The target was a bacterial transcriptional regulator of the ArsR family, with the sequence: MEHKNATHALAALGHATRLSIFRLLVQAGSGGKLAGDIAQSLSLPGATLSFHLKELLAAGLITAEQRGRTICYRAEFEAMSSLVAYLTENCCADEQACERPAGC

The starting binder was a nanobody (VHH), numbered sequentially along its chain: EVQLLESGGGLVQPGGSLRLSCAASGFDVDTGAMSWVRQAPGKGPEWVSGINSVIDKTYYARSVKGRFTISRDNSKNTLYLQMNSLRAEDTAVYYCARGAFPRGYDDDDAYFDYRGQGTLVTVSS

In silico complex, binder last:
Amino acid sequence: MEHKNATHALAALGHATRLSIFRLLVQAGSGGKLAGDIAQSLSLPGATLSFHLKELLAAGLITAEQRGRTICYRAEFEAMSSLVAYLTENCCADEQACERPAGC
Amino acid sequence: EVQLLESGGGLVQPGGSLRLSCAASGFDVDTGAMSWVRQAPGKGPEWVSGINSVIDKTYYARSVKGRFTISRDNSKNTLYLQMNSLRAEDTAVYYCARGAFPRGYDDDDAYFDYRGQGTLVTVSS
């Protein structure tokens, strides 16, 4: 993952509603959730949900699959794993420059 | 501002090939996810293909898998759709979009982020 991808992903998640949507989809796992179920779980108007799903889709954090008249949304776990790895890579690399406690 | 300009459509015989282009401005095509969506005459929009540049993964609708290839050129900030073995049922206006927004949720077009006018592909003998 590159810095620009991480910046875009964090900006997309840096909204309370989008973070809630994303966590709901993470908990659903590979089964995903229908848009109506997401809206009901989070008490969101349809247009509000649509706006936030668009932002998450554009960031590559979730996927959408049309199945007949319904759309199933899923978290893209590989993208989230890459983001977490990027944020934590080289943890404590400069710690040898001063005294540190155990841990990290 | 985000702008998308589709091109490369035209008239082609069944079994032929075309390559569609989508020139993007206002964002980088390789930052997140992009898709191709098509709309046949008298029908609703149909998602065709997508690319997630965060994880370098490509996706295809079952109707086009094995015949169509999505790709991008970051130096030109352009998304492509190579269409081979074209069939009459591939006749549609083709749009590129940020993310992947298939129509069908609440029948509200707010889920589709079309920025261009599309490019017409006609497959006819």

The site combined target helices, bearing Lys4, Asn5, His8, Lys54, Leu57, Ala58, Glu78 and Ala79, with strands comprising Ile62 to Gln66, Ile71 and Tyr73, and the loop residues Gly60 and Glu76. In the starting model, CDR1 met the target's N-terminal helix and Ala58, CDR2 covered Gly60 and the Glu76 region, and CDR3 reached Lys54 and the strands. All structures and effects on binding reported here came from calculation, and none was measured in the laboratory. Each variant was made from and compared with the best design so far, termed the template.

## Asp30→Thr/Phe101→Trp

In CDR1, Asp30 formed a salt bridge with target Lys4 and a backbone hydrogen bond to Asn5, while Phe101 in CDR3 grazed target Lys54. The pair of mutations was predicted to be deleterious. No reliable binding mode emerged, and either the lost charge or the larger ring could have been responsible.

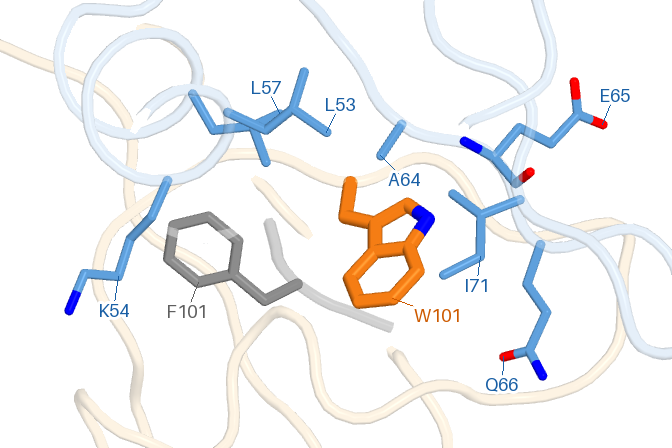
Phe101→Trp, overlaid on the earlier pose, with the old side chain gray, the new one orange and target residues, including Lys54, Leu57 and Ile71, blue. In every panel, a dashed line is a polar contact in that particular model; the text goes by what most predictions agree on, which may be fewer bonds.

## Pro102→Met

Pro102 in CDR3 rested against target Ala64. Methionine was predicted to be beneficial, and this variant became the template. Met102 packed against target Thr63 and formed a main-chain hydrogen bond with Ala64, while binder Thr31 and Arg103 gained contacts with target His8 and Glu65, respectively. Proline lacks an amide hydrogen and restricts the backbone, so its removal probably let the loop pair with the target strand.

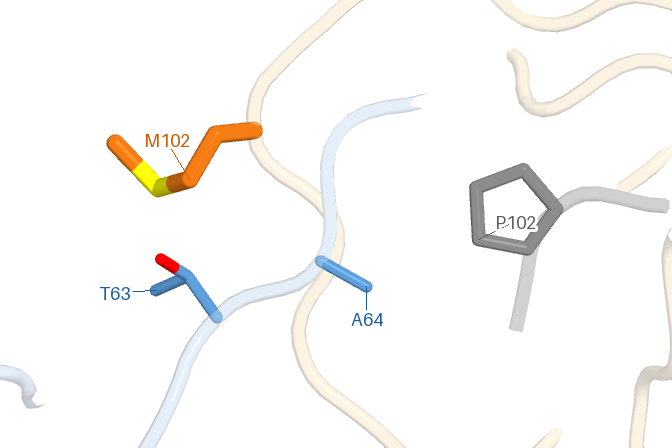
Pro102→Met beside target Thr63 and Ala64, with the old binder overlaid on the new pose.

## Gly32→Glu

Gly32 in CDR1 lay in slight contact with target Asn5, His8, Ala58 and Ala59. Glutamate here was predicted to be damaging. The complex could not be modelled with confidence, perhaps because the space between the two helices could not accept a long, charged side chain.

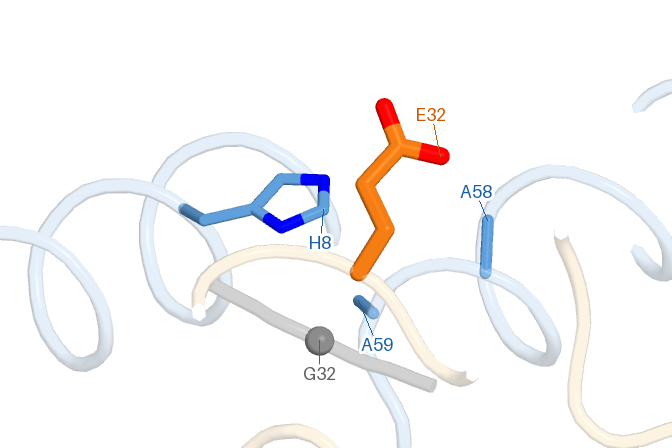
Gly32→Glu with target His8, Ala58 and Ala59.

## Asn52→Gly

The side chain of Asn52 in CDR2 hydrogen-bonded to the backbone of target Gly60. Its removal was predicted to be strongly deleterious and left the binder's placement uncertain. Glycine could not supply that bond and may also have loosened the loop.

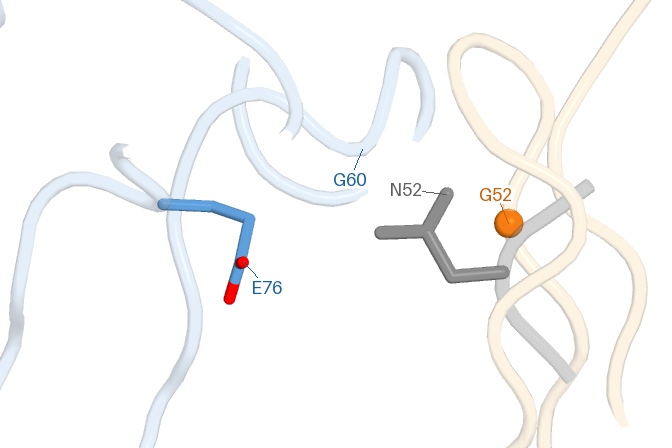
Asn52→Gly with target Gly60 and Glu76.

## Thr31→Asn/Asp109→Tyr

Thr31 in CDR1 packed against target Lys4 and His8 and bonded through its backbone to Asn5 and His8; Asp109 in CDR3 had no persistent partner. The mutations were predicted to be neutral and were not retained. Asn31 kept the packing and a hydrogen bond to target Asn5, and Tyr109 remained unengaged. Although the binder shifted and lost contacts with target Ala79 and Glu65, the preserved CDR1 interactions may have sufficed.

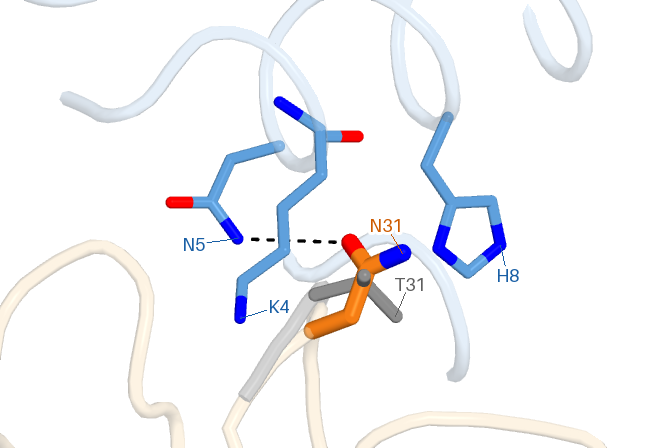
Thr31→Asn with target Lys4, Asn5 and His8.

## Tyr111→Glu

Tyr111 in CDR3 only brushed target Lys54. Glutamate was predicted to be tolerated, without gain, so the template stood. Glu111 lay against that lysine but formed no salt bridge, and binder Arg103 lost contact with target Glu65, two small changes that may have cancelled.

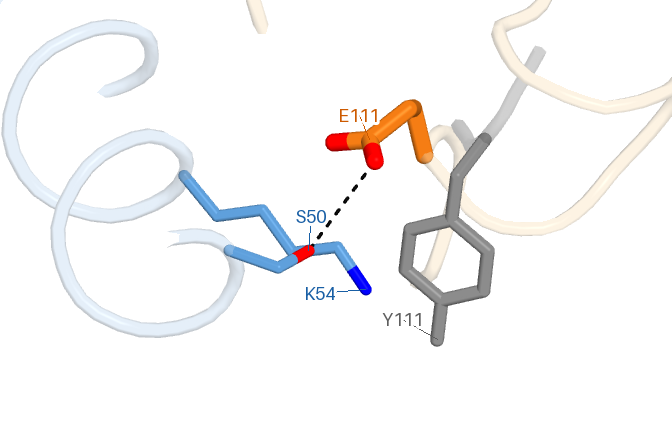
Tyr111→Glu with target Ser50 and Lys54.

## Ala33→Trp

Ala33 in CDR1 shared a main-chain hydrogen bond with target Ala58. Tryptophan was predicted to be severely damaging, and no dependable pose was obtained. The close approach of the two backbones probably left no room for an indole ring.

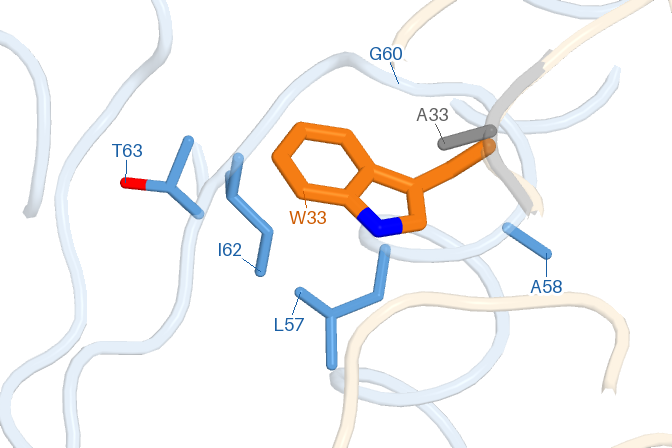
Ala33→Trp among target Leu57, Ala58, Gly60, Ile62 and Thr63.

## Gly99→Trp

Gly99, near the base of CDR3, lightly touched target Leu57 and Ala58. This mutation was predicted to be highly deleterious. The variant had no well-defined binding mode, suggesting that the loop needed either the small size or the backbone freedom of glycine to pass the helix.

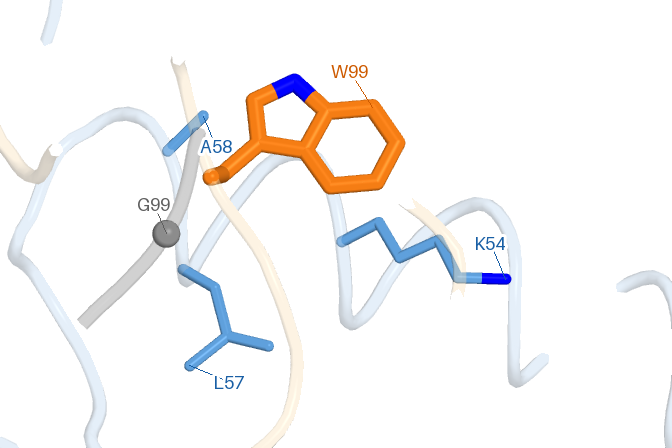
Gly99→Trp with target Lys54, Leu57 and Ala58.

## Asp107→Ser/Tyr111→Leu

Within CDR3, Asp107 made no lasting contact and Tyr111 only a marginal one with target Lys54. Together the mutations were predicted to be advantageous, and both entered the template. Leu111 packed against target Leu57, Ile71 and Tyr73, Ser107 grazed target Gln66, and the backbone of binder Asp106 gained a hydrogen bond to that glutamine. Covering the hydrophobic patch with leucine was a plausible cause, although the two mutations were not separated.

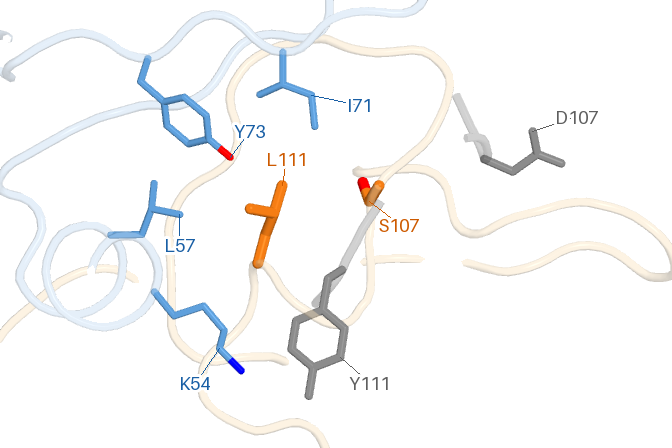
Asp107→Ser/Tyr111→Leu with target Lys54, Leu57, Ile71 and Tyr73, the old binder overlaid on the new pose.

## Ala33→Leu/Gly104→Gln

Ala33 bonded to the backbone of target Ala58, and Gly104 in CDR3 just reached target Gln66. The combination was predicted to be deleterious. Leu33 kept the bond and added packing against target Leu57, but Gln104 found no stable partner, and CDR3 lost hydrogen bonds to target Ala64 and Gln66. Either larger residue may have drawn the loop off the strand, at a cost that new packing did not repay.

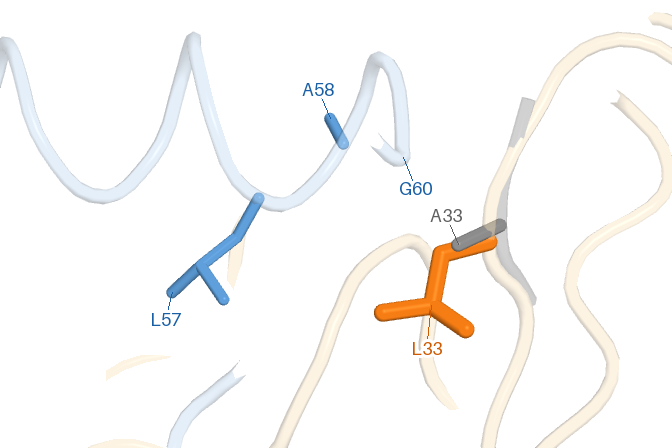
Ala33→Leu with target Leu57, Ala58 and Gly60.

## Asp28→Arg

Asp28 in CDR1 formed a salt bridge with target Lys4. Reversing its charge was predicted to be neutral, and aspartate was kept. Arg28 made no steady contact; CDR3 lost interactions with target Ala64 and Gln66, while binder Ala100 gained a main-chain bond with target Leu57. The salt bridge thus seemed dispensable, as solvent-exposed ion pairs often are.

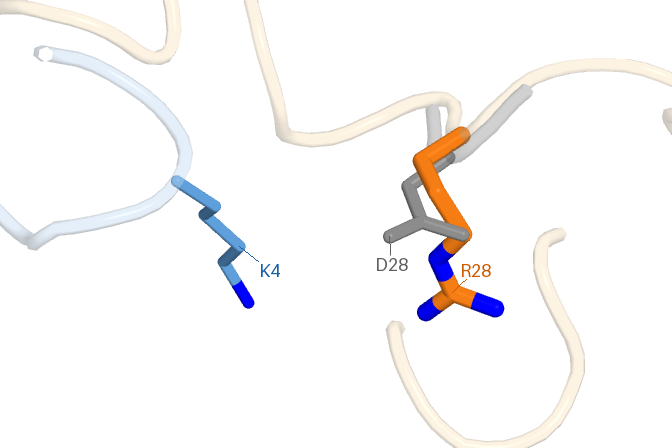
Asp28→Arg with target Lys4.

## Phe101→Tyr

In the current template, Phe101 lay against target Ala64. Adding a hydroxyl group was predicted to be beneficial, and Tyr101 was carried forward. Its ring contacted both Leu57 and Ala64 of the target. Binder Ala100 gained a main-chain bond with that leucine, while binder Leu111 lost contact with it. No hydrogen bond to the target was evident for the hydroxyl, so the gain may have reflected better seating of the loop.

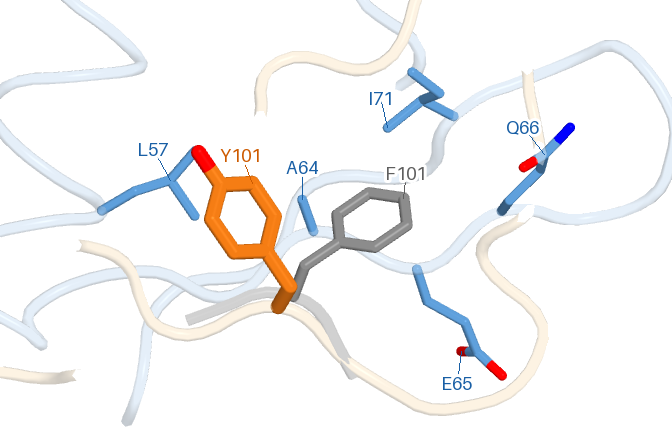
Phe101→Tyr among target Leu57, Ala64, Glu65, Gln66 and Ile71.

## Ala33→Pro/Gly104→Asp

Ala33 paired with the main chain of target Ala58, while Gly104 skimmed target Gln66. Replacing both was predicted to be very damaging, and the binder could not be placed reliably. Proline may have disrupted the backbone pairing, or aspartate may have strained a turn suited to glycine.

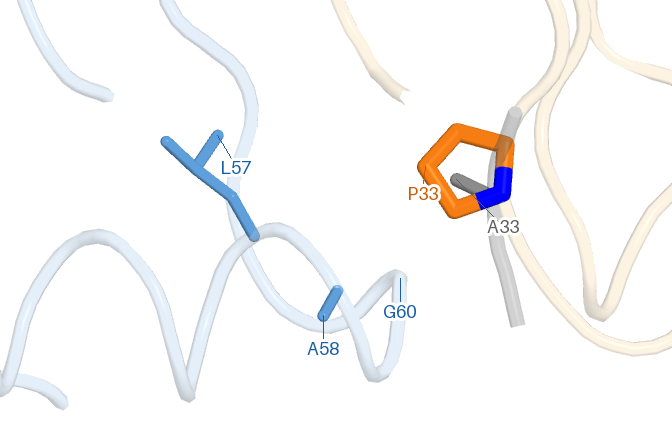
Ala33→Pro with target Leu57, Ala58 and Gly60.

## Ser107→Asp/Leu111→Tyr

Ser107 lay at the edge of target Gln66, and Leu111 packed against target Tyr73. Restoring the starting residues was predicted to be strongly deleterious. Asp107 had no consistent contact, and Tyr111 lay against target Phe51 and Lys54 instead. This suggested that leucine fitted the hydrophobic strand surface better than tyrosine, although position 107 could also have contributed.

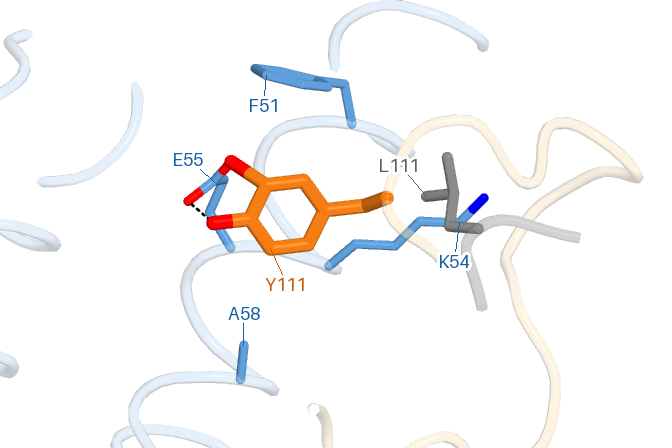
Leu111→Tyr with target Phe51, Lys54, Glu55 and Ala58, the old binder overlaid on the new pose.

## Ile55→Val/Tyr101→Phe

Ile55 in CDR2 contacted target Glu76, Glu78 and Ala79, and Tyr101 contacted target Leu57 and Ala64. Trimming both side chains was predicted to be damaging. Val55 no longer reached target Glu76. Phe101 packed against target Thr63 and bonded to the Ala64 backbone, leaving target Leu57 to binder Leu111. The earlier preference for Tyr101 could explain the result, so the cost of valine remained uncertain.

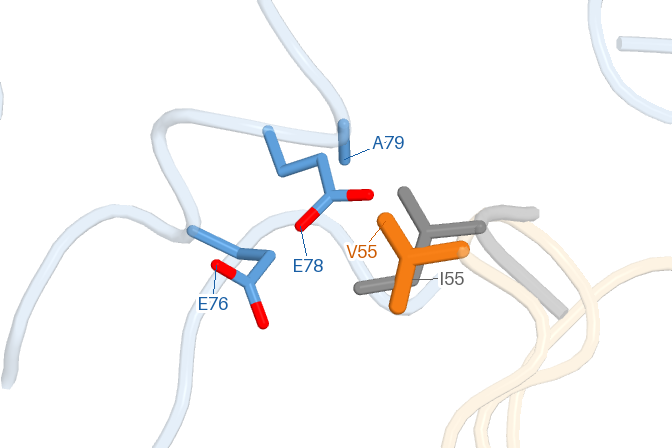
Ile55→Val with target Glu76, Glu78 and Ala79.

## Gly99→Ile/Ala100→Phe

Gly99 grazed target Leu57 and Ala58, while its neighbour Ala100 formed main-chain bonds with target Leu57 and Ala64 and packed against Thr63. Enlarging both was predicted to be severely deleterious. Ile99 scarcely engaged the target; Phe100 contacted target Leu57, Gly60, Ile62 and Thr63 but lacked the main-chain bonds. Binder Thr31, Arg98 and Met102 also lost packing. The added bulk probably held the backbones apart.

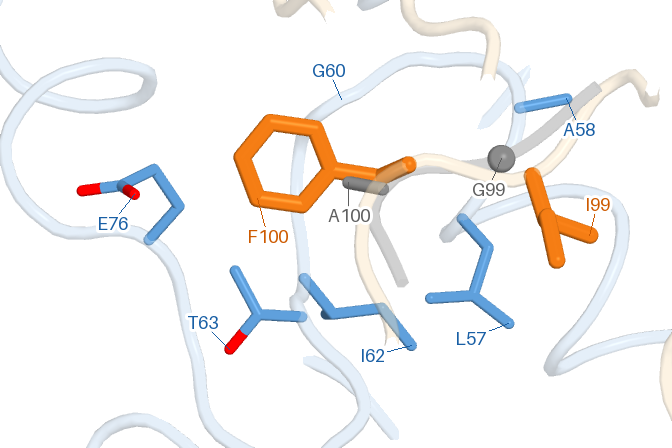
Gly99→Ile/Ala100→Phe among target residues including Leu57, Gly60, Ile62 and Thr63.

## Asp106→Tyr/Ser107→Asp

Asp106 in CDR3 hydrogen-bonded to target Gln66 through both backbone and side chain, and Ser107 lightly touched the same residue. This pair was predicted to be advantageous and gave the next template. Tyr106 bonded to the backbone of target Ala64 and packed against Ile71, whereas Asp107 had no regular partner. Tyrosine, combining a hydrophobic ring with a polar tip, was the likelier contributor, though it was not tested alone.

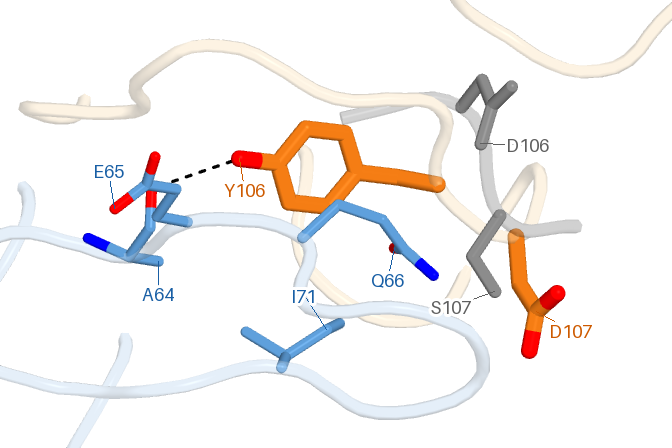
Asp106→Tyr/Ser107→Asp with target Ala64, Glu65, Gln66 and Ile71.

## Gly104→Tyr/Asp108→Tyr

In CDR3, Gly104 made glancing contact with target Gln66, and Asp108 had no stable contact. The two tyrosines were predicted to be deleterious. Tyr104 packed against target Gln66 and Ile71, and Tyr108 contacted target Gln66 and bonded to the Arg69 backbone. However, binder Tyr106 lost its bond to target Ala64, suggesting that the new rings competed with a more valuable interaction.

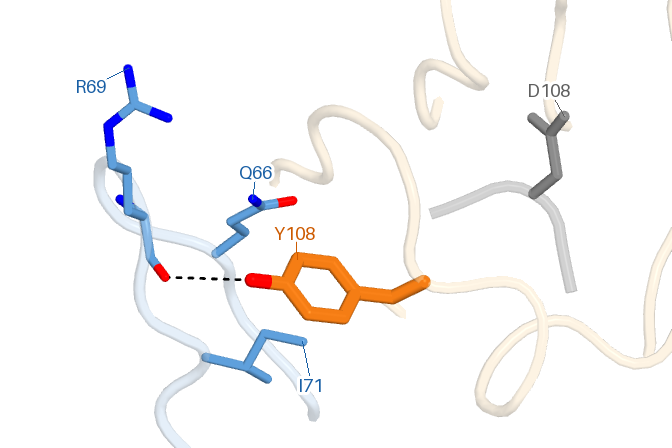
Asp108→Tyr with target Gln66, Arg69 and Ile71, the old binder overlaid on the new pose.

## The resulting design and the preferences of the site

The best design carried Phe101→Tyr/Pro102→Met/Asp106→Tyr/Tyr111→Leu, with position 107 back at aspartate. It had a confidently modelled interface and was predicted to bind far better than the start.

Its sequence was: EVQLLESGGGLVQPGGSLRLSCAASGFDVDTGAMSWVRQAPGKGPEWVSGINSVIDKTYYARSVKGRFTISRDNSKNTLYLQMNSLRAEDTAVYYCARGAYMRGYYDDDALFDYRGQGTLVTVSS

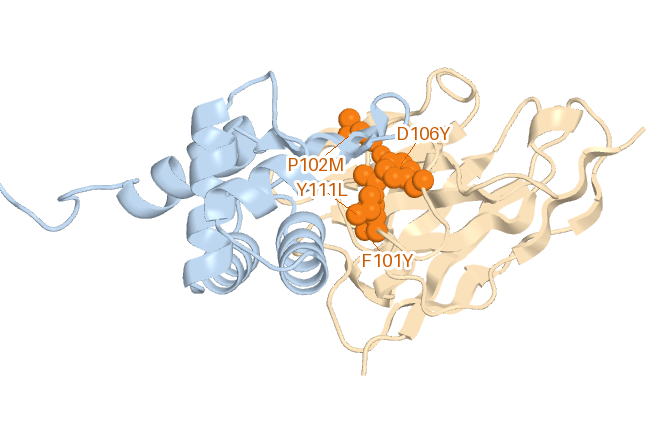
The final complex, with the target pale blue, the binder pale orange and the side chains differing from the start as orange spheres.

The predictions favored a CDR3 whose backbone paired closely with the target: Ala100 with target Leu57 and Ala64, Met102 with target Ala64, and Arg103 with target Gln66. Around this core they favored methionine over proline at 102, tyrosine at 101 against target Leu57, tyrosine at 106 spanning target Ala64 and Ile71, and aliphatic leucine at 111 against target Ile71. The last two preferences rested on paired mutations.

In CDR2, the models favored keeping the amide of Asn52 for target Gly60 and, less certainly, the reach of Ile55 across target Glu76, Glu78 and Ala79. Polar Asp30 and Thr31 held the target's N-terminal helix, although position 31 accepted asparagine, and positions 28 and 109 also tolerated change.

The predictions disfavored larger residues at binder Gly32, Ala33 and Gly99, and probably at Ala100 and Gly104, which were altered only in combination. Added packing was expected to weaken binding wherever it came at the expense of hydrogen bonds to the backbone of target Ala64.